The target is a DUF504 domain-containing protein from Thermoprotei.

Target sequence: MKVNTIRNELNRAYWQSSSERRKYSVLVVDRLSESGFKEYSLGDDVKILNDRLVVGNTVIPFHRVIAILRDGEVIWRRDALQKK

Starting nanobody, numbered sequentially along the chain: QVQLVESGGGSVQAGGSLRLSCAASGSIDENWLVGWFRQAPGKEREGVAALFGALGITYYADSVKGRFTVSLDNAKNTVYLQMNSLKPEDTALYYCAASRTKNFELGEPSKYDYWGQGTQVTVSA

Co-folded model of the target and the binder:
């Protein structure tokens, strides 16, 4: 697990100006959604911990994050071909 | 500004195959969401298949899983829909769609900004 890489990318991106924060989101595996993924915007209450991200009341372990996006552009991605 | 032009539609007997193409003008890259939608007479437009190339994420409607495959040729800026084992219920006007807007509801037509004019697929029994 590349926890430090995800945490570093989130910190570098998130602690810019408040207007820039709203352009960021994380894409998370969610088997209950129709697409299999769910996007969480980073424009609100966010806590970046050692191995997880908290967005509002939602806890997101870093291992469930597959991408970080800025204005719809992938700026970080997990290896998307880890299907079994 | 993007223009989408579909091709490859036509008539085929049940059990047959067709490949639809969607040529995009302008600046579509792998960070774009691209998809295929269809509309049969008297029905609402529905999502068929979609692709977000930067992450290799695909979506397929349950009715087409295992029969249809969406793919992207980055070099040609072209999206394909391979349609195998076609059924009469697949008869519809098929549309290519694309969006740069950050949104991962891949099967929802309201989330796509650019649309083609459509290509007819007719599957006879």
């Amino acid at each position: 697990m590349k926890v430090n890489t995800i945490r570093n990318e989130l910190n570098r991106a998130y602690w810019q100006s408040s207007s820039e924060r709203r352009k960021y989101s994380v894409l998370v595996v969610d088997r209950l959604s129709e697409s299999g993924f769910k996007e969480y915007s980073l424009g609100d209450d966010v806590k970046i911990l050692n191995d997880r991200l908290v967005v509002g009341n939602t806890v997101i372990p870093f291992h469930r994050v597959i991408a970080i996006l800025r204005d719809g552009e992938v700026i970080w991605r997990r290896d998307a071909l880890q299907k079994k | 500004q993007v223009q989408l032009v579909e091709s490859g539609g036509g008539s085929v007997q049940a059990g047959g195959s067709l490949r639809l193409s969607c040529a995009a003008s302008g600046s579509i890259d792998e960070n774009w969401l691209v998809g295929w939608f269809r509309q049969a007479p008297g029905k609402e437009r529905e999502g068929v298949a979609a692709l977000f190339g930067a992450l290799g994420i695909t979506y397929y409607a349950d009715s087409v899983k295992g029969r249809f495959t969406v793919s992207l040729d980055n070099a040609k800026n072209t999206v394909y829909l391979q349609m195998n084992s076609l059924k009469p219920e697949d008869t519809a006007l098929y549309y290519c769609a694309a969006s740069r807007t950050k949104n991962f509801e891949l099967g929802e037509p309201s989330k796509y900004d650019y649309w083609g004019q459509g290509t007819q697929v007719t599957v006879s029994a």

All structures and binding outcomes here are computed predictions, and none has been measured.

## Trial 1: Positions 31 and 104

Is the binder with N31D and F104Y weaker or stronger than the starting design, our initial baseline? Weaker, by prediction, and it has no reliable pose.

In the baseline, N31 in CDR1 rests against the target's E73 and hydrogen-bonds to the backbone of target V74. Aspartate cannot donate a hydrogen bond and would bring negative charge near E73. F104 in CDR3 lies against target L27, E39 and L69, where an added hydroxyl may fit poorly. Either replacement could be responsible.

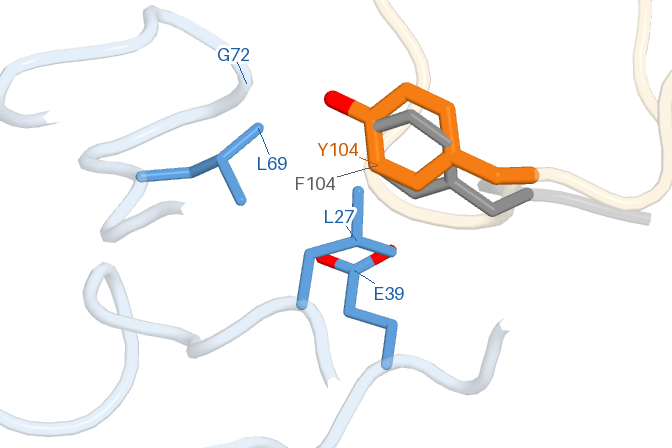
F104Y beside target L27, E39, L69 and G72, with the old side chain gray, the new one orange and target residues blue. Dashes in these pictures mark polar contacts in a single prediction; the text goes by what most predictions agree on, which may be fewer bonds.

## Trial 2: Positions 55 and 100

The L55R, R100K variant binds better than the baseline: agree or disagree? Disagree; it is predicted to bind worse, with its placement uncertain.

L55 in CDR2 nestles against target A67, V74 and R77, so arginine would bring charge to a partly nonpolar patch beside another arginine. R100 in CDR3 hydrogen-bonds to the backbone of target D71, which the shorter lysine may not reach.

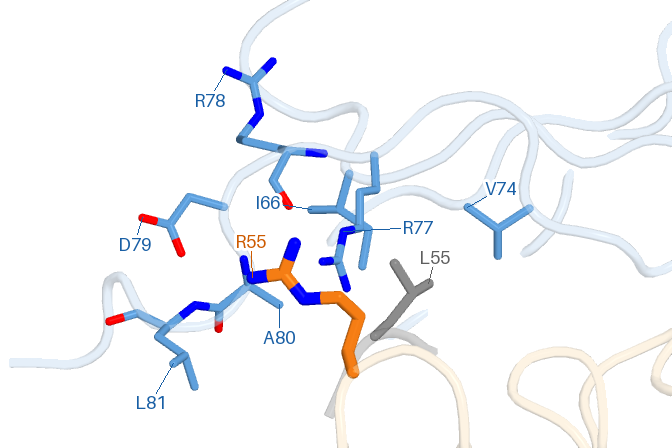
L55R laid onto the baseline pose, near target I66, V74 and R77.

## Trial 3: Positions 57, 104 and 106

Are I57P, F104L and L106I tolerated without loss of affinity? No, predicted affinity falls, and no dependable pose emerges.

I57 in CDR2 leans on the target's F37, and proline could distort the backbone that holds it there. Leucine at 104 stays nonpolar but lacks phenylalanine's broad ring. L106 only grazes target S35, so its contacts say little about isoleucine.

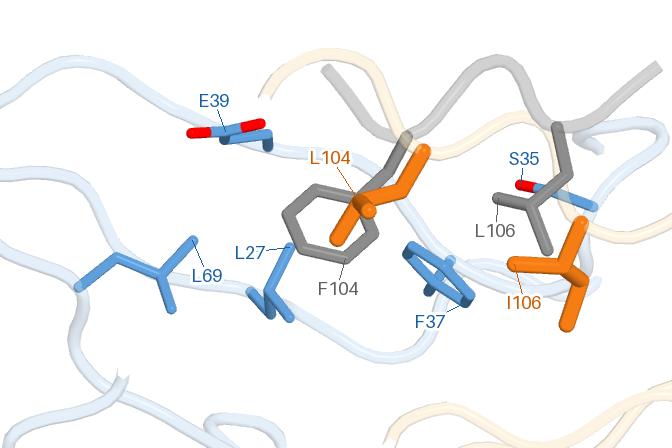
F104L and L106I near target L27, S35, F37, E39 and L69.

## Trial 4: Positions 100, 103 and 105

Do R100K, N103P and E105R make the binder weaker or stronger? Weaker, the prediction says, and the variant cannot be placed reliably.

Lysine again puts the bond to target D71 at risk. The binder's N103 just brushes target E39, and its E105 has no consistent partner, but proline could reshape CDR3 even from a position with little contact.

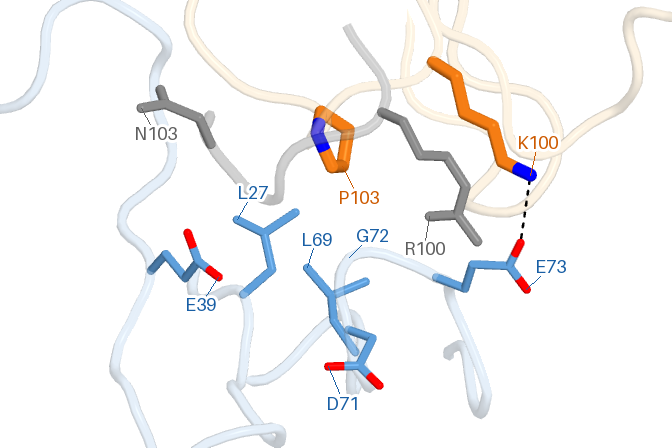
R100K and N103P near target E39, L69, D71 and G72.

## Trial 5: Positions 57, 100 and 104

Would you agree that I57F, R100T and F104W make a better binder? The prediction disagrees: binding is worse and the pose unresolved.

Larger rings might crowd binder position 57 against target F37, or position 104 against target L27 and L69. Threonine is probably too short to inherit R100's bond to target D71.

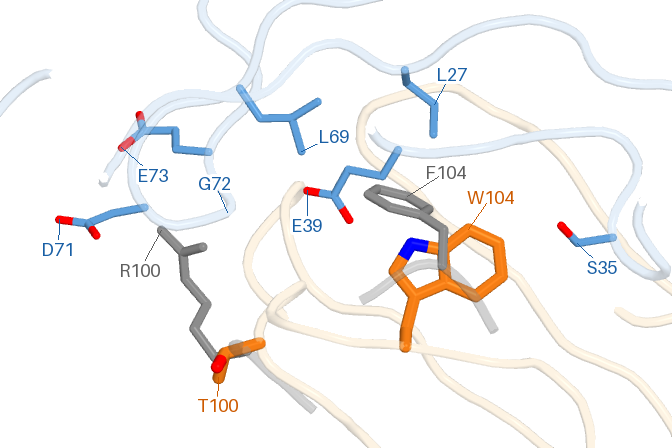
F104W and R100T laid onto the baseline pose, near target L27, E39, L69 and D71.

## Trial 6: Positions 57, 100 and 103

Can the binder take I57W, R100K and N103Y without losing affinity? No, it is expected to lose affinity, and its pose is uncertain.

Tryptophan needs much more room than isoleucine beside target F37, and tyrosine enlarges a residue that scarcely meets target E39. R100K recurs in a weaker variant, but always with other replacements, so its own cost is unknown.

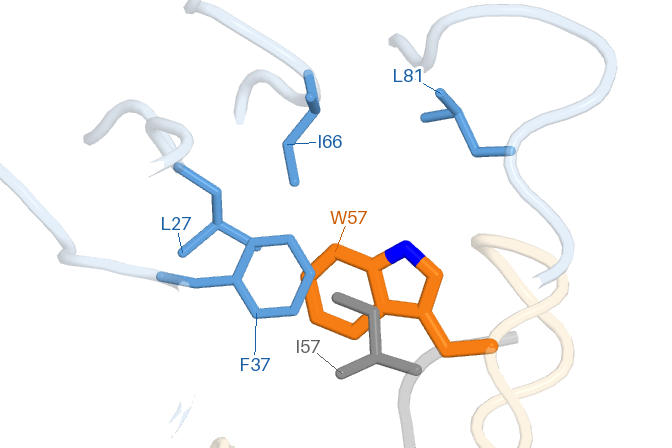
I57W near target L27, F37, I66 and L81.

## Trial 7: Positions 54, 55 and 104

Weaker or stronger: the binder with A54Y, L55W and F104K? Weaker in the prediction, with no settled pose.

The binder's small A54 sits against target V74, while its backbone hydrogen-bonds to target R77. Large rings here and at neighboring position 55 could push CDR2 away from these strand residues. Lysine at 104 might pair with target E39, but would also bring charge near two leucines.

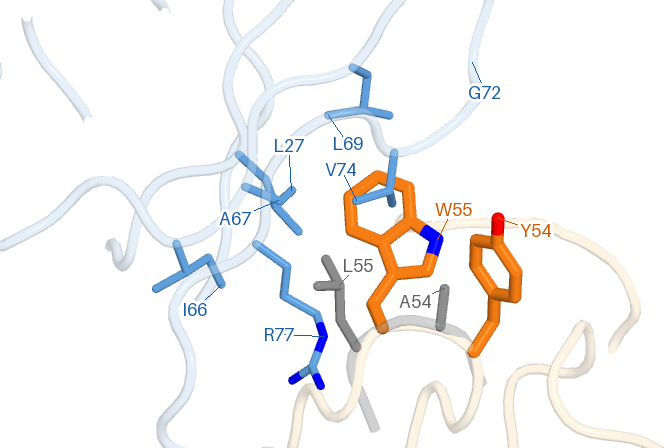
L55W and A54Y near target A67, L69, V74 and R77.

## Trial 8: Positions 31, 52 and 106

N31E, F52L and L106K improve on the baseline: agree or disagree? Disagree; modelled binding is worse, and the binder's position is unclear.

Like aspartate, glutamate at 31 loses the amide donor and could repel target E73. Leucine at 52 in CDR2 offers target V74 less surface than the original ring. Lysine at 106 alters only a glancing contact with target S35.

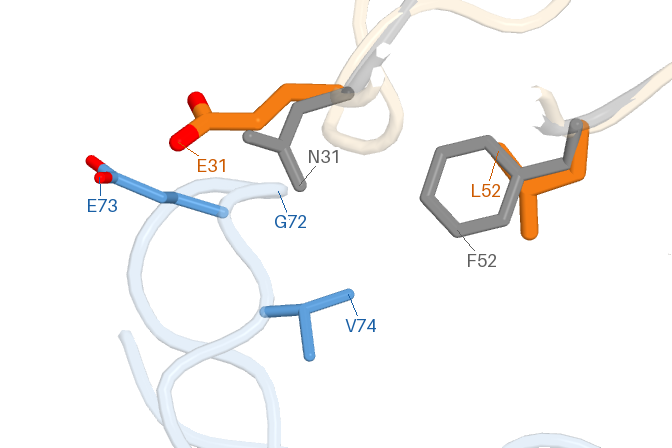
N31E and F52L laid onto the baseline pose, near target G72, E73 and V74.

## Trial 9: Positions 31, 57 and 104

Is affinity preserved with N31L, I57W and F104Q? No, computed affinity drops, and no trustworthy pose is found.

Leucine's side chain cannot make N31's hydrogen bond to target V74, so adding negative charge may not be the only way to upset this position. Tryptophan again adds bulk by target F37, and glutamine removes the ring lying against target L27 and L69.

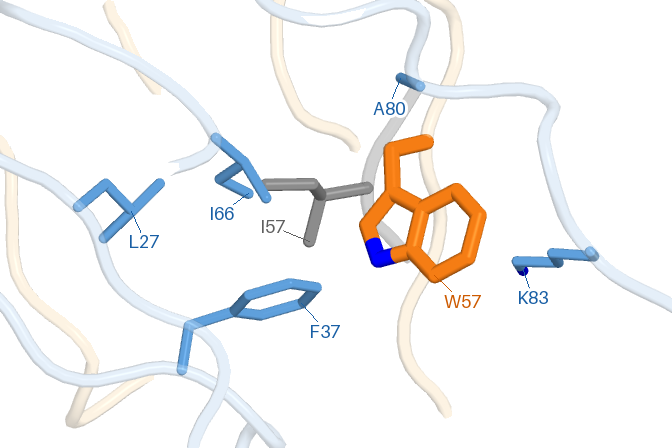
I57W laid onto the baseline pose, near target L27, F37 and I66.

## Trial 10: Positions 104, 106 and 107

Is binding weaker or stronger with F104E, L106M and G107T? Stronger, by prediction, and all three enter the baseline.

The pose shifts. Binder position 104 leaves target L27, E39 and L69 to lie against S33 and K38. It keeps a backbone hydrogen bond to target S35 and now pairs backbone to backbone with E34 and S35. M106 rests on S35 and bonds to E34 through its own backbone. T107, replacing a glycine without a steady partner, presses against E34 and bonds to it through both backbone and hydroxyl.

Elsewhere, the binder's F52 and K102 gain target F37 and its L55 gains target I66, while K102 loses target E39. The improvement plausibly comes from fastening CDR3 to the polar S33–S35 loop, though no single replacement can be credited. The ring at 104 is evidently dispensable in this arrangement.

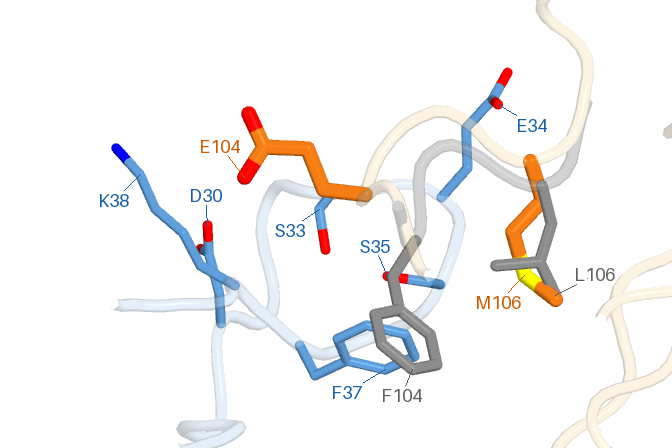
F104E and L106M near target S33, E34, S35 and K38, with the old binder laid onto the new pose.

## Trial 11: Positions 100 and 106

The R100S, M106F variant outdoes the baseline: agree or disagree? Disagree; it is predicted to bind far worse and has no reliable pose.

R100 bonds to target D71 and also lies against G72, both probably beyond serine's reach. A rigid ring in place of the flexible M106 could disturb its fit against target S35 and its backbone bond to E34.

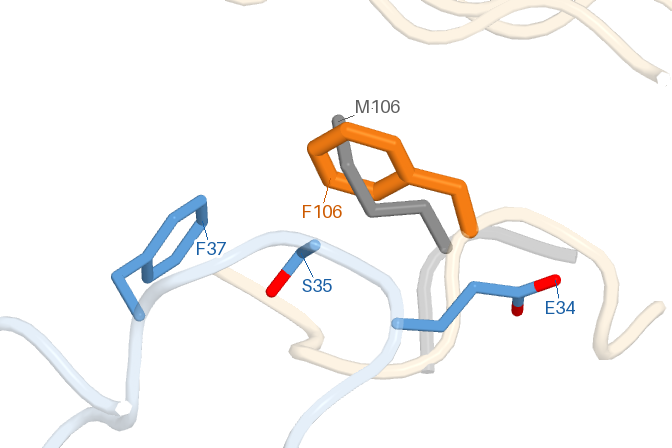
M106F beside target E34, S35 and F37.

## Trial 12: Positions 33, 52 and 103

Are L33I, F52Y and N103S tolerated without loss of affinity? Yes, and predicted affinity even improves greatly. This variant becomes the baseline.

The binder's I33 in CDR1 now grazes target F37, where leucine had no steady contact. Y52 keeps the ring against target L27 and F37 but gives up V74. S103, like the asparagine before it, only brushes target S35 and F37.

Meanwhile, binder E104 gains a salt bridge with target K38, and binder K102 regains target E39, although L55 loses target I66. Better seating of the CDR3 charges may contribute, but these modest changes do not fully explain so large a gain.

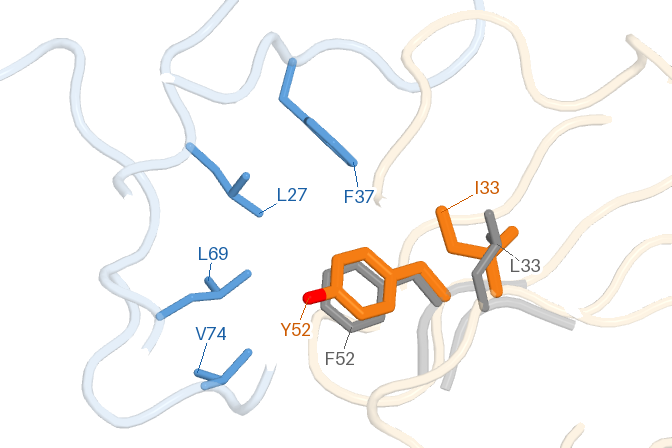
F52Y and L33I near target L27, F37, L69 and V74.

## Trial 13: Positions 34 and 99

Weaker or stronger: the binder with V34M and S99T? Stronger, according to the prediction, so both are carried forward.

Neither binder position, 34 in CDR1 or 99 in CDR3, touches the target consistently before or after. Binder E105 comes to rest against target E34, and R100 loses its contact with target G72. The slightly larger side chains may support the loops from within, but the contacts do not explain the gain.

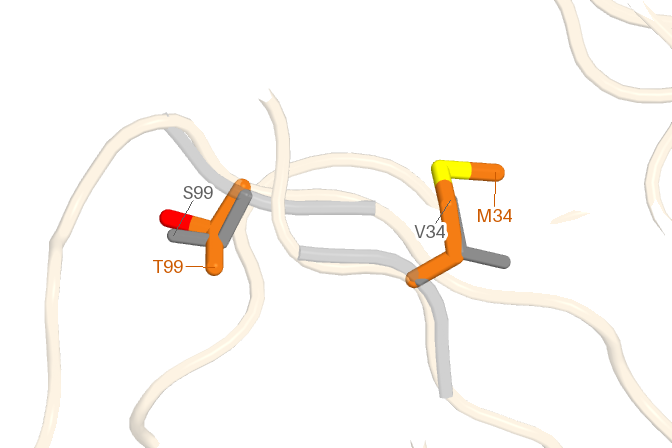
V34M and S99T, with no target residue close enough to be drawn.

## Trial 14: Positions 56, 59 and 104

Would you agree that G56D, Y59G and E104D make a better binder? The prediction disagrees: it binds far worse.

D56 in CDR2 forms a new salt bridge with target R77, but G59 loses tyrosine's contact with target E34, as does binder E105. D104 keeps target S33 and the backbone pairing with E34 and S35. One carbon shorter than glutamate, it loses target K38, including the salt bridge, and one hydrogen bond to S35. These losses seem to outweigh both the new bridge and the removal of like-charge pairings at target D30 and E34.

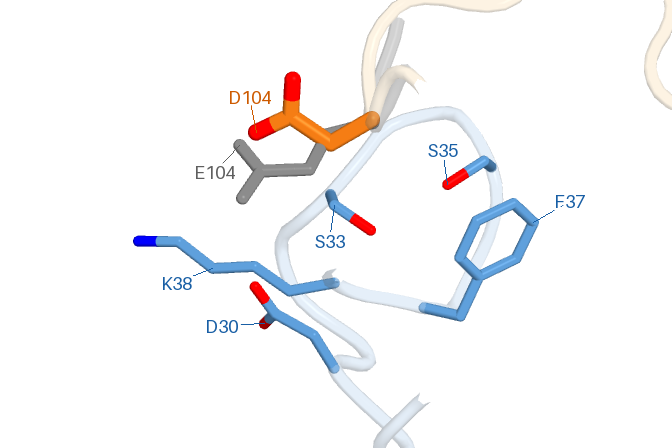
E104D near target D30, S33, S35, F37 and K38.

## Trial 15: Positions 31 and 55

Can N31K and L55T be introduced without losing affinity? No, predicted affinity falls sharply, and the pose becomes uncertain.

Lysine might seem a good partner for target E73, yet it is unlikely to reproduce the short asparagine's bond to the backbone of target V74. Threonine, smaller and more polar than leucine, would cover less of target A67, V74 and R77.

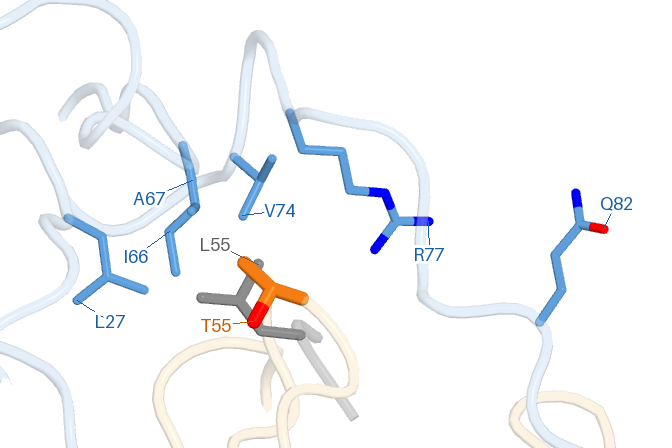
L55T near target I66, A67, V74 and R77.

## Trial 16: Positions 57, 102 and 103

Do I57V, K102F and S103L make the binder weaker or stronger? Weaker, in the computed comparison.

V57 retains target S35 and F37, while L103 only skims S35. K102 had lain along target F37, E39 and L69 and hydrogen-bonded to the backbone of G72. F102 touches target L27, S35, F37 and E39, but loses L69, the hydrogen bond and the positive charge near E39.

The binder's Y52 also loses target L27 and F37, perhaps displaced by the new ring. Fresh contacts from binder L55, E104 and E105 to target F37, E39 and S33, respectively, apparently do not compensate.

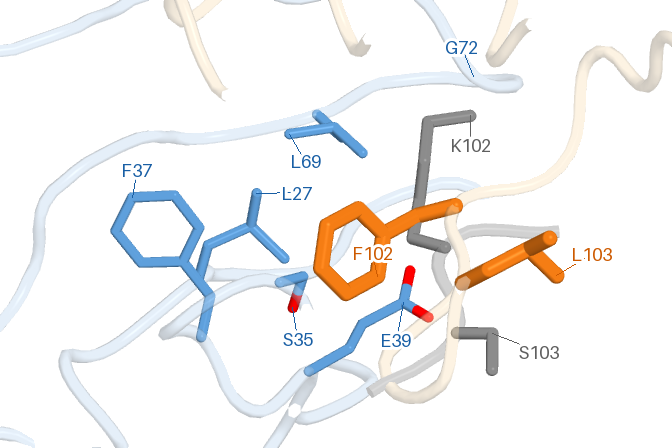
K102F and S103L near target L27, S35, F37, E39, L69 and G72.

## Trial 17: Positions 52 and 59

Y52G and Y59K improve on the baseline: agree or disagree? Disagree; predicted binding is far worse, with no dependable pose.

Glycine removes the ring that covers target L27 and F37. Lysine at 59 offers target E34 an opposite charge, but sacrifices the flat surface that tyrosine lays against it.

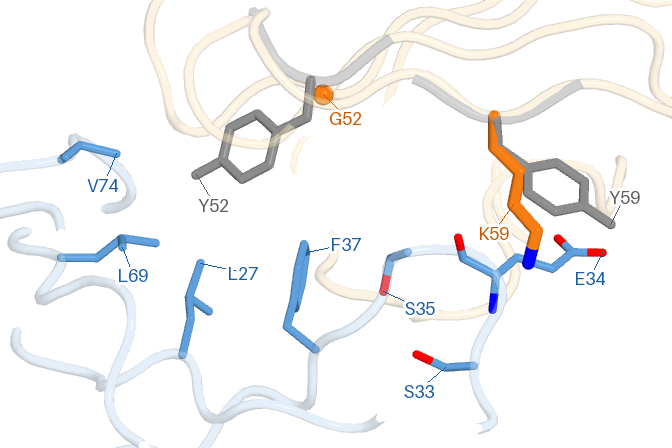
Y52G and Y59K laid onto the baseline pose, near target L27, E34 and F37.

## Trial 18: Positions 55 and 59

Are L55Y and Y59L tolerated without loss of affinity? No, a large loss is predicted, and the binder cannot be placed reliably.

Tyrosine may be too bulky for leucine's place among target A67, V74 and R77. Leucine at 59, like glycine and lysine, removes the ring beside target E34. Both positions look sensitive, although neither is tested alone.

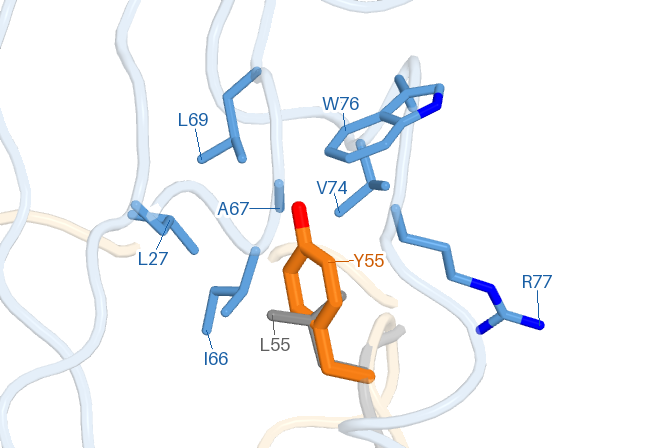
L55Y laid onto the baseline pose, near target A67, V74 and R77.

## What the target wants from a binder

The best design is the trial 13 variant, carrying L33I, V34M, F52Y, S99T, N103S, F104E, L106M and G107T. It is predicted to bind far better than the start, with moderate confidence in the modelled interface.

Final sequence: QVQLVESGGGSVQAGGSLRLSCAASGSIDENWIMGWFRQAPGKEREGVAALYGALGITYYADSVKGRFTVSLDNAKNTVYLQMNSLKPEDTALYYCAATRTKSEEMTEPSKYDYWGQGTQVTVSA

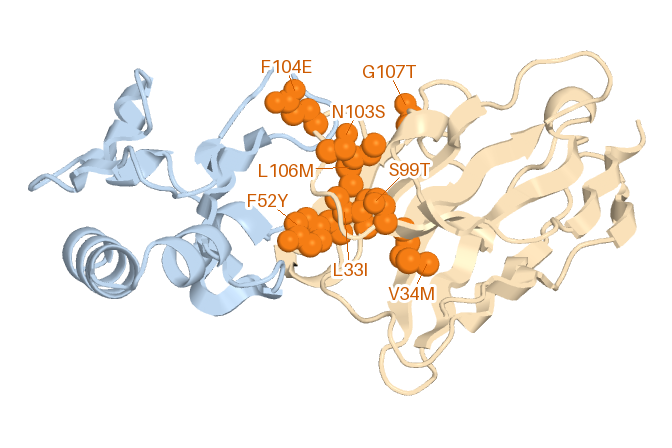
The final complex, with the target pale blue, the binder pale orange and side chains that differ from the start as orange spheres.

The predictions favor a CDR3 that hydrogen-bonds along the target's S33–S35 loop. Glutamate at binder position 104 is long enough to reach target K38, the flexible M106 lies against S35, and T107 offers E34 a hydroxyl. The binder's Y59 adds a ring beside E34.

On the target's strands, they favor moderate nonpolar bulk: the binder's Y52 ring over L27 and F37, I57 against F37, a small A54 at V74, and L55 among A67, V74 and R77. Hydrogen-bond donors of suitable length complete the interface, with binder N31, R100 and K102 reaching the backbones of target V74, D71 and G72, respectively.

The predictions discourage large rings at binder positions 54, 55 and 57, removal of the rings at 52 and 59, replacement of those three donors, and shortening of E104. A new salt bridge does not guarantee better predicted binding, and residues away from the target can matter too. Because every trial combines replacements, these preferences for individual positions remain inferences.